Engineer: We have a nanobody against methylated-DNA--protein-cysteine methyltransferase. Which surface of the target does it cover?

Analyst: Mostly a helical one. One stretch offers E50, E51, F53 and L54, and another runs from W139 through W143 to H147, P150 and Q153. Beside them lie N7, S8 and P9, and the loop residue K56. So the binder faces greasy and aromatic patches edged with charges of both signs.

Engineer: These are the two chains, each numbered sequentially from its first residue.

Target: MNKVIINSPLGFTLIEGDELGISKISVTSNEEELSTIIPDALTTAVTQLEEYFLGKRTHFDFKLNPSGTEFQKKVWKELLKIPFGKTVSYQEITNQLGDPKAIRAVANANGKNPLWIVVPCHRVIGSDGSLTGYAGGLWRKKWLLDHENPVKQQVLF
Starting binder: QVQLQESGGGLVQAGGSLRLSCAASGTTSNIKRMGWYRQAPGKERELVASIYDDGRTNYADSVKGRFTISRDNAKNTVYLQMNSLKPEDTAVYYCAVLRDRRSRLHRFDFYWGQGTQVTVSS

A model of the two together, with the target as the first chain:
Amino acid sequence: MNKVIINSPLGFTLIEGDELGISKISVTSNEEELSTIIPDALTTAVTQLEEYFLGKRTHFDFKLNPSGTEFQKKVWKELLKIPFGKTVSYQEITNQLGDPKAIRAVANANGKNPLWIVVPCHRVIGSDGSLTGYAGGLWRKKWLLDHENPVKQQVLF
Amino acid sequence: QVQLQESGGGLVQAGGSLRLSCAASGTTSNIKRMGWYRQAPGKERELVASIYDDGRTNYADSVKGRFTISRDNAKNTVYLQMNSLKPEDTAVYYCAVLRDRRSRLHRFDFYWGQGTQVTVSS
Repeated sequence: MNKVIINSPLGFTLIEGDELGISKISVTSNEEELSTIIPDALTTAVTQLEEYFLGKRTHFDFKLNPSGTEFQKKVWKELLKIPFGKTVSYQEITNQLGDPKAIRAVANANGKNPLWIVVPCHRVIGSDGSLTGYAGGLWRKKWLLDHENPVKQQVLF
Repeated sequence: QVQLQESGGGLVQAGGSLRLSCAASGTTSNIKRMGWYRQAPGKERELVASIYDDGRTNYADSVKGRFTISRDNAKNTVYLQMNSLKPEDTAVYYCAVLRDRRSRLHRFDFYWGQGTQVTVSS
């Protein structure tokens, strides 16, 4: 299992994976050191995430290998269909899974997403437009949503 | 390394205005994004406003129409014009900078300022 820590607008960002795919993207405490070497297995993921933060990328195409239950993986697979700059409700995701009574289980699985940003759990919001929750805290969810849908500055004095 | 120098914070009455500035110095080539975050006591940190090198902006919903972000690329300086200030705007305001390093390793740097206090009295 390879590991790299990079600095980002969301804080120190941990990336783990191997030749089977990327298995973790999350934020860690500042107590860990930034990596000076990027393992070959992680180079594509690091490059694409850095391009995303720079505003140069909207789609990821590296291999993913998250650990989780079969239900969690179904939820995360549905999340991957949500385009950059768009949002959906928890109910919409639940409906796509074919069990409209599963909304609490879907919300729980969404919050346990091990692959932040790339599996876009931040793009799932409440039906009333509320952000509701995010494993990394609501400021990070708001950051990601605003990053994906910025507005051209009006001319001001 | 990038050093950030914030200024313009202070005490102001509700309805008043302040202008924050943050100058970046040091290795300032390829600054892609500059912005302002704030954190009130006991509250989560939030993005207030940010601006990309191409002029695209973000604003928190709570400040839209009252705050205006701008940047002077020649001076590597970001400004936040804060009008119609409310007591709810009271917070420490942090400057943030994202720089494209154009290298194979750690392709960008992200920097925070030390923060400047803004206090809006009723």

Analyst: Keep in mind that the structures and the outcomes alike are computed, not measured, and real binding may differ.

Engineer: First, F110G. In the parent, the binder's F110, in CDR3, packs on the target's N7, S8 and P9, and its backbone H-bonds to N7. Does F110G reduce the binder's affinity for the target?

Analyst: Yes, the predicted affinity drops, so the parent stays. The model finds no reliable placement for G110. Glycine has no side chain to fill the space of the phenyl ring, which probably explains the loss.

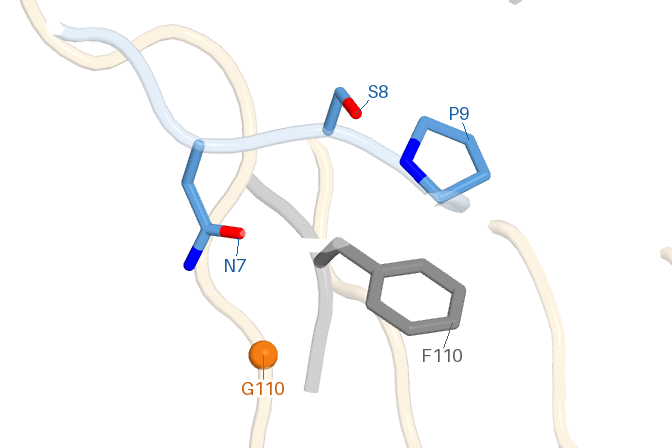
Close-up of F110G, with the old side chain in gray, the new residue in orange and the target's N7, S8 and P9 in blue. In every panel, a dashed line is a polar contact in that particular model; the text counts only contacts that most of the models share.

Engineer: Next, two CDR3 edits together, R107L and F110W. R107 pairs with the target's E51, packs on E50 and H-bonds to E50 through its backbone, though it sits near the like-charged K56. F110 is as before. Is it true that this pair would leave binding to the target unaffected?

Analyst: No, binding is predicted to drop sharply, and the parent stays. Neither new residue gets a dependable position. Leucine can't form the salt bridge to E51, which may contribute, but the pair doesn't show which edit does the harm.

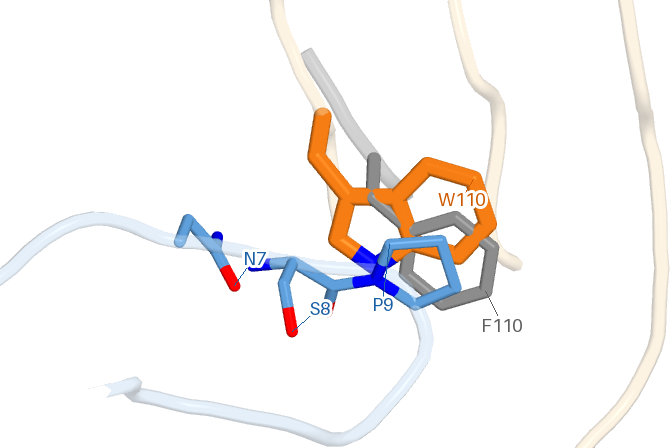
Close-up of F110W, with the target's N7, S8 and P9.

Engineer: Now CDR2, with I51W and N58S. I51 only grazes the target's Q153. N58 packs on D146 and P150, and its side chain H-bonds to the backbone of D146. Would you expect the pair to help this binder engage the target?

Analyst: Yes, it should help, according to the prediction, and this variant becomes the parent. S58 still H-bonds to D146 and packs on it, while W51 has no lasting target contact. Some contacts elsewhere disappear, including Y52's H-bond to H147, so the contacts don't explain the gain. Nor can it be assigned to either edit.

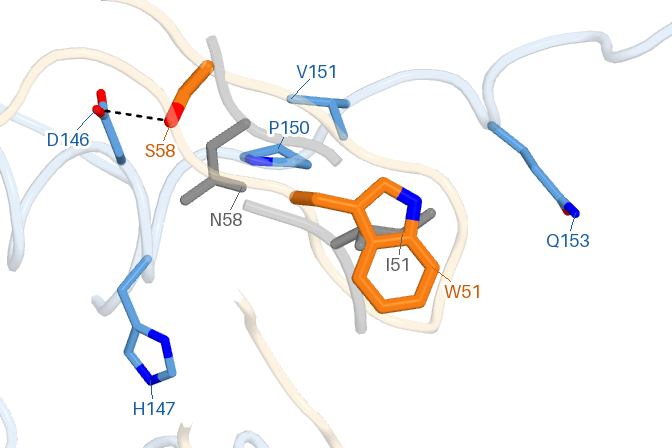
Close-up of N58S and I51W, with the target's D146, H147, P150, V151 and Q153.

Engineer: I wonder if you could help me understand the effect of D54S on how well the binder recognises the target. D54, also in CDR2, has only a marginal contact with Q153.

Analyst: Predicted recognition looks essentially the same, and the parent stays. S54 makes no steady contact either. Since D54 did so little at the interface, swapping its charge for a small hydroxyl probably costs little.

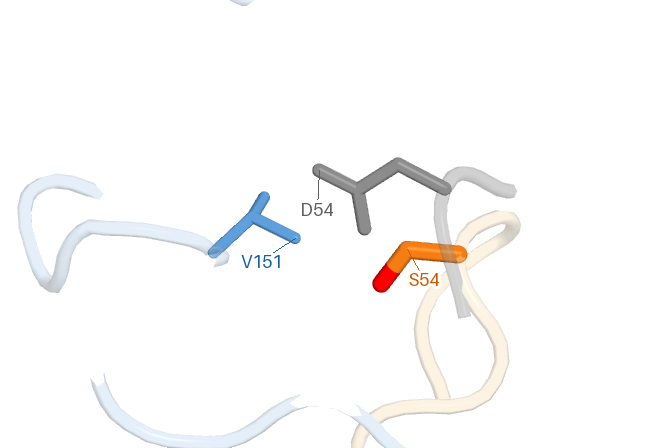
Close-up of D54S, with the target's V151.

Engineer: Then R56V with F108R. In this parent, the side chain of R56, in CDR2, H-bonds to the backbone of D146 and packs on V151. F108, in CDR3, packs on S8, E50, F53 and L54. Estimate whether the pair improves, impairs or maintains binding.

Analyst: It likely impairs binding, and by a wide margin in the prediction. The parent stays. Neither V56 nor R108 is placed with confidence. One plausible cause is that arginine puts a charge where a phenyl ring met the target's greasy F53 and L54, though R56V may share the blame.

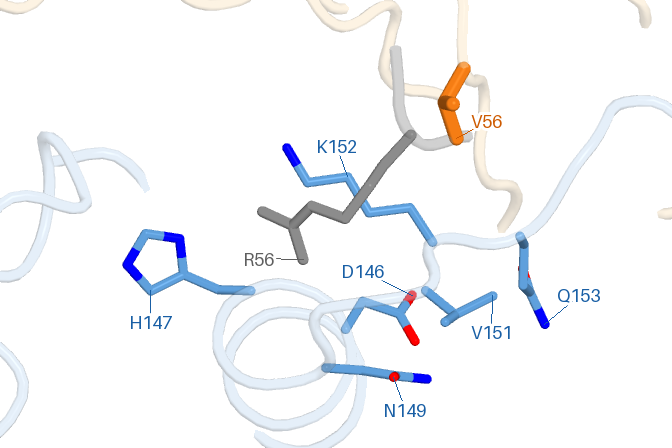
Close-up of R56V, with the target's D146, H147, N149, V151, K152 and Q153.

Engineer: S58R comes alone. S58 H-bonds to D146 and packs on it. Does S58R reduce the binder's affinity for the target?

Analyst: Yes, the predicted affinity falls steeply, and the parent stays. R58 has no trustworthy position. Arginine could in principle attract the acidic D146, so charge alone doesn't account for this. Its much greater bulk is the likelier problem.

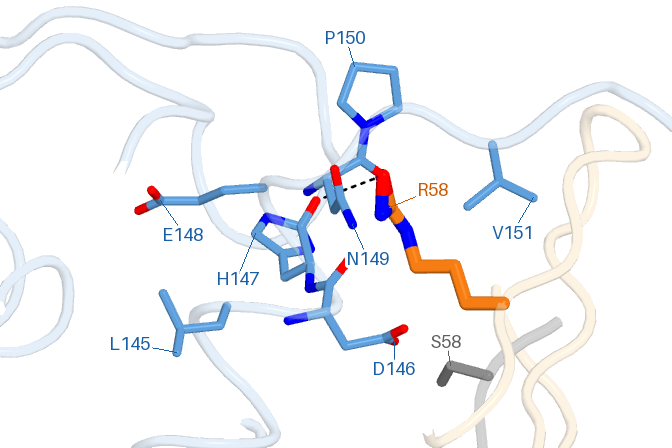
Close-up of S58R, with the target's L145, D146, H147, E148, N149, P150 and V151.

Engineer: Another single edit, R33I in CDR1. R33 packs on the target's W143. Is it true that R33I would leave binding to the target unaffected?

Analyst: No, binding is predicted to rise, and this variant is the new parent. I33 itself makes only light contact with F53 and W143, while the binder's D61 now packs on K142. Perhaps an uncharged, greasy side chain is simply more at ease beside those two aromatic residues than arginine is.

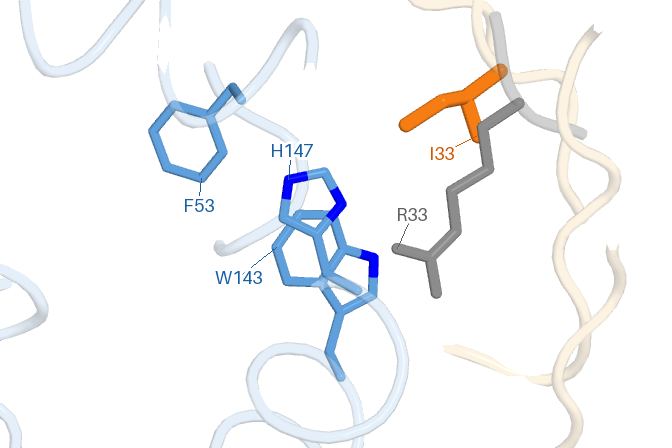
Close-up of R33I, with the target's F53, W143 and H147.

Engineer: Back to CDR3 for R107G. R107 has its salt bridge to E51, packs on E50 and E51, H-bonds to E50 through its backbone, and lies near K56. Would you expect R107G to help this binder engage the target?

Analyst: No, predicted engagement seems unaffected, so the parent stays. G107 keeps the backbone H-bond to E50 and loses the rest. Losing the salt bridge may be offset by removing a positive charge from the neighbourhood of K56.

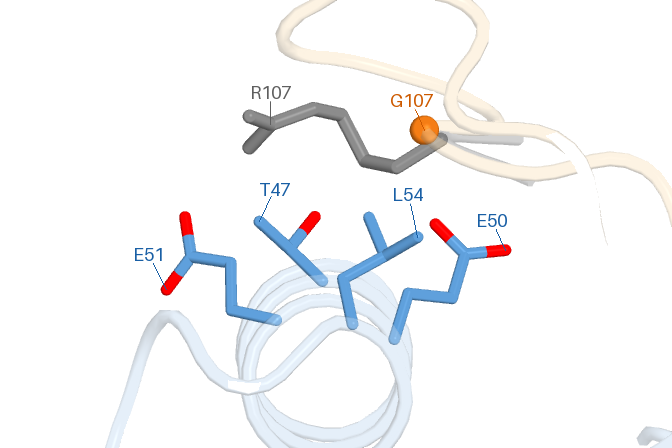
Close-up of R107G, with the target's T47, E50, E51 and L54.

Engineer: R107L and F110W return, now on the improved parent. R107 has the contacts just described, and F110 still packs on N7, S8 and P9, with its backbone H-bond to N7. I wonder if you could help me understand their effect on how well the binder recognises the target.

Analyst: Recognition suffers in the prediction, and the parent stays. This time the model does place the binder, but in a shifted pose. L107 packs on E50 and L54. W110 packs on P9 and H-bonds to its backbone, but the contacts with N7 and S8 are gone. Since R107G is tolerated, the larger indole at 110 is the likelier culprit, though F110W is not tested alone.

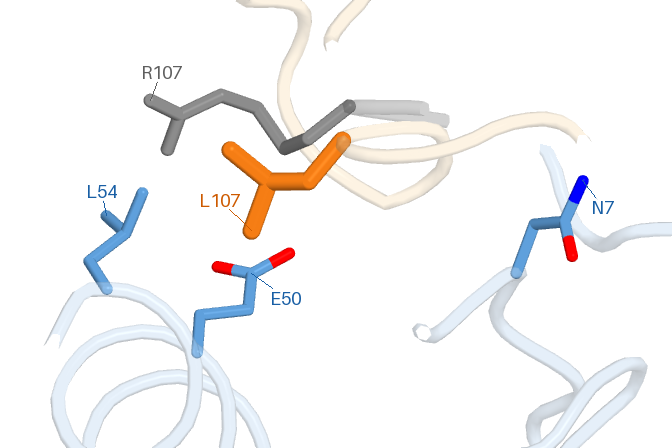
Close-up of R107L, with the old binder laid onto the new pose and the target's N7, E50 and L54.

Engineer: Now K32Y in CDR1 with D100E in CDR3. K32 just grazes the target's L54. D100 packs on L54 and forms a salt bridge with K56. Estimate whether the pair improves, impairs or maintains binding.

Analyst: It likely improves binding, by the model's estimate, and this variant becomes the parent. Y32 now packs on L54, E100 keeps both of D100's contacts, and Y52 H-bonds to H147. Tyrosine's ring offers L54 a better greasy partner than lysine's charged chain, which may help. The edits arrive together, so their shares remain unknown.

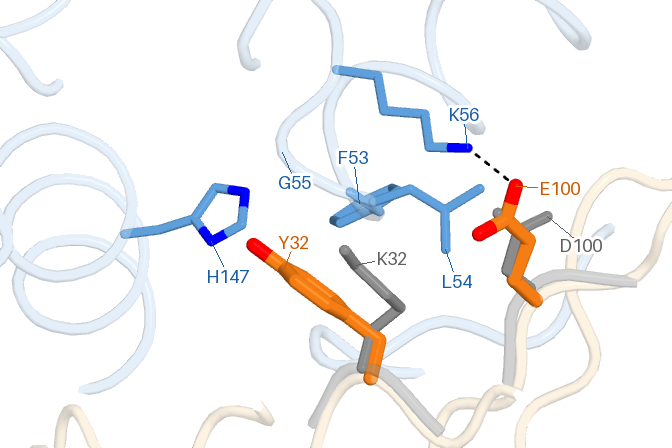
Close-up of D100E and K32Y, with the target's F53, L54, G55, K56 and H147.

Engineer: Next, F108Q and F110N. F108 packs on S8, E50, F53 and L54. F110 packs on N7, S8 and P9, and its backbone H-bonds to N7. Does this pair reduce the binder's affinity for the target?

Analyst: Yes, the predicted affinity falls heavily, and the parent stays. Neither Q108 nor N110 settles into a credible position. Two aromatic rings give way to polar amides, which probably suit the greasy F53, L54 and P9 less well.

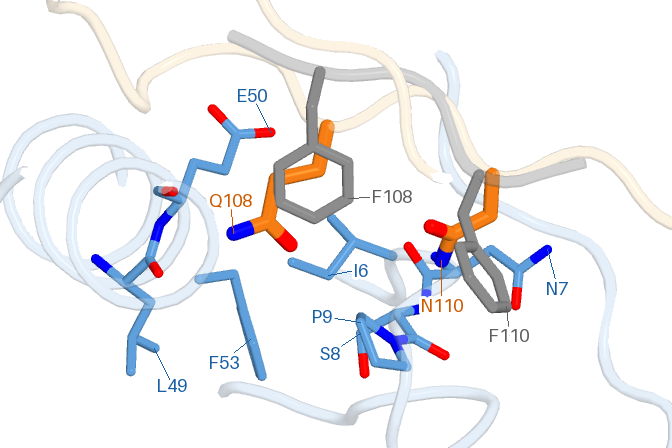
Close-up of F108Q and F110N, with the variant laid onto the earlier design's pose and the target's I6, N7, S8, P9, L49, E50 and F53.

Engineer: R56Y with H106S. R56 now packs on P150, and H106, in CDR3, packs on the target's I38. Is it true that this pair would leave binding to the target unaffected?

Analyst: No, binding is predicted to drop, and the parent stays. The binder takes up a different pose, in which Y56 packs on L131 and K142, and S106 has only slight contact with S8 and P9. The contacts don't reveal which edit prompts the move.

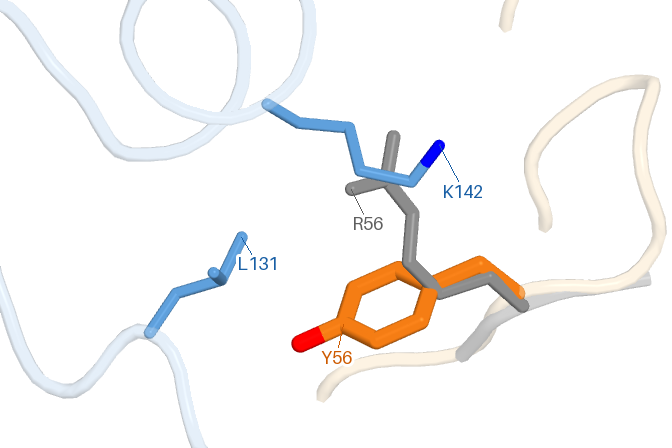
Close-up of R56Y, with the old binder laid onto the new pose and the target's L131 and K142.

Engineer: F110G again, this time with T57N in CDR2. T57 only brushes Q153, while F110 keeps its packing on N7, S8 and P9 and its backbone H-bond to N7. Would you expect the pair to help this binder engage the target?

Analyst: No, it should hinder engagement, and severely, by the prediction. The parent stays. The pose shifts, G110 has just a faint contact with N7, and N57 has no steady one. Y52 gains an H-bond to W143, but Y32 no longer packs on L54. The missing ring at 110 is a likely cause, given that F110G alone also ranks worse.

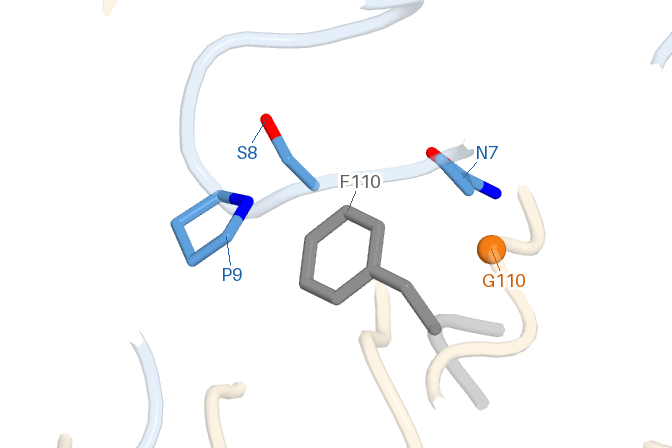
Close-up of F110G, with the target's N7, S8 and P9.

Engineer: R56I and F110T. R56 packs on P150, and F110 has the contacts we just covered. I wonder if you could help me understand their effect on how well the binder recognises the target.

Analyst: Recognition suffers badly in the prediction, and the parent stays. I56 still packs on P150, and T110 H-bonds to N7 through its side chain, but the packing on N7, S8 and P9 is lost. E44 also loses its contacts with W139 and R140. Threonine is probably too small to replace the ring, although R56I may contribute.

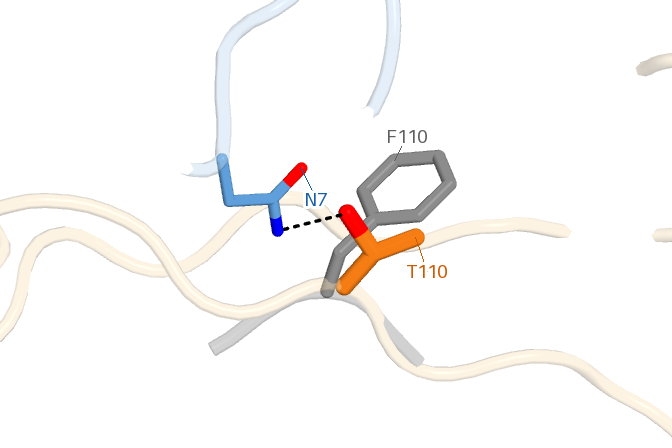
Close-up of F110T, with the old binder laid onto the new pose and the target's N7.

Engineer: A single edit, E100Y. E100 packs on L54 and forms the salt bridge with the target's K56. Estimate whether it improves, impairs or maintains binding.

Analyst: It likely impairs binding, with a large predicted loss, and the parent stays. Y100 has no reliable placement. Tyrosine could still meet L54, but it lacks the negative charge that pairs with K56, which is the probable reason.

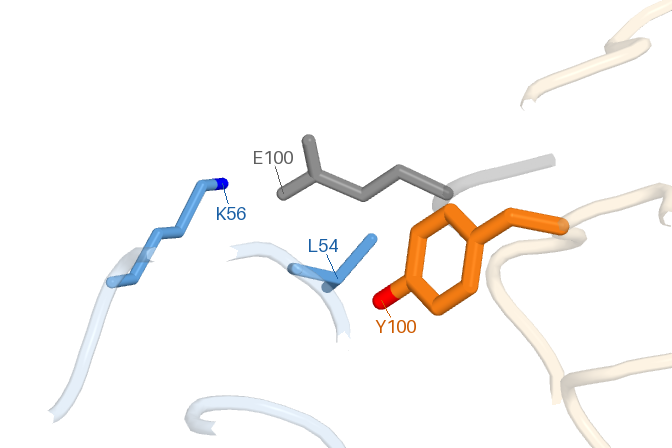
Close-up of E100Y, with the target's L54 and K56.

Engineer: Y52A with R56L, both in CDR2. Y52 H-bonds to H147, and R56 packs on P150. Does this pair reduce the binder's affinity for the target?

Analyst: Yes, the predicted affinity falls by a large margin, and the parent stays. Neither new residue is confidently positioned. Alanine can't make the side-chain H-bond to H147, a likely part of the loss, but R56L is not separated from it.

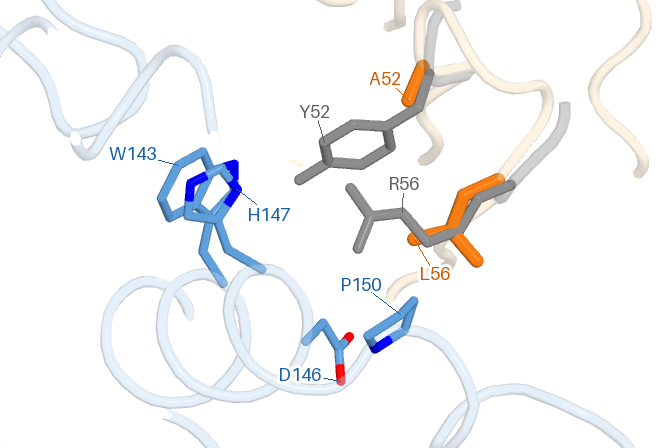
Close-up of R56L and Y52A, with the variant laid onto the earlier design's pose and the target's W143, D146, H147 and P150.

Engineer: Which design stands as the overall best?

Analyst: The one that gained K32Y and D100E. It also carries I51W, N58S and R33I, and it is predicted to be far better than the start.

Final binder: QVQLQESGGGLVQAGGSLRLSCAASGTTSNIYIMGWYRQAPGKERELVASWYDDGRTSYADSVKGRFTISRDNAKNTVYLQMNSLKPEDTAVYYCAVLRERRSRLHRFDFYWGQGTQVTVSS

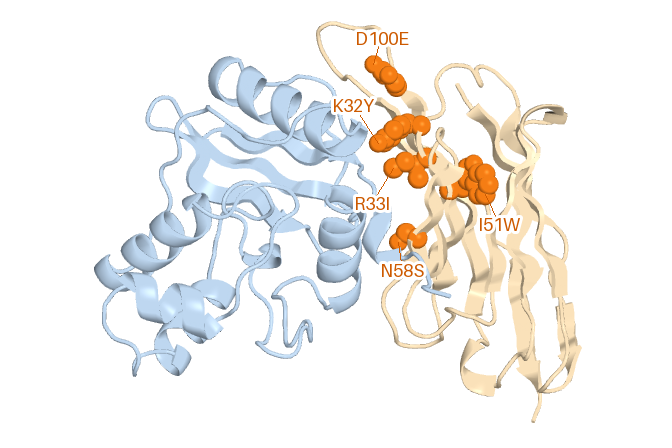
The whole final complex, with the target in pale blue, the binder in pale orange and the side chains that differ from the start as orange spheres.

Engineer: So what does this target want from a binder?

Analyst: The predictions favor aromatic rings at two CDR3 positions. F110 sits against N7, S8 and P9. Glycine there does worse even alone, and tryptophan, asparagine and threonine all fail in pairs. F108 covers F53 and L54, and both polar or charged replacements, also paired, do far worse.

Position 100 wants an acid to pair with the target's K56. Aspartate and glutamate both keep that bridge, and tyrosine loses heavily. Position 58 favors a small polar residue beside D146, and arginine should be avoided.

In CDR1, isoleucine is preferred to arginine at 33. Tyrosine at 32 looks good against L54, but is tested only alongside D100E. In CDR2, keeping Y52 for H147 and R56 for P150 seems prudent, since every variant that changes them ranks worse, though always with a second edit.

Engineer: And where is there freedom?

Analyst: At 54, where serine matches aspartate, and at 107, where glycine matches arginine while the backbone H-bond to E50 stays. The value of W51 remains open, as it has no steady contact and is never tested alone.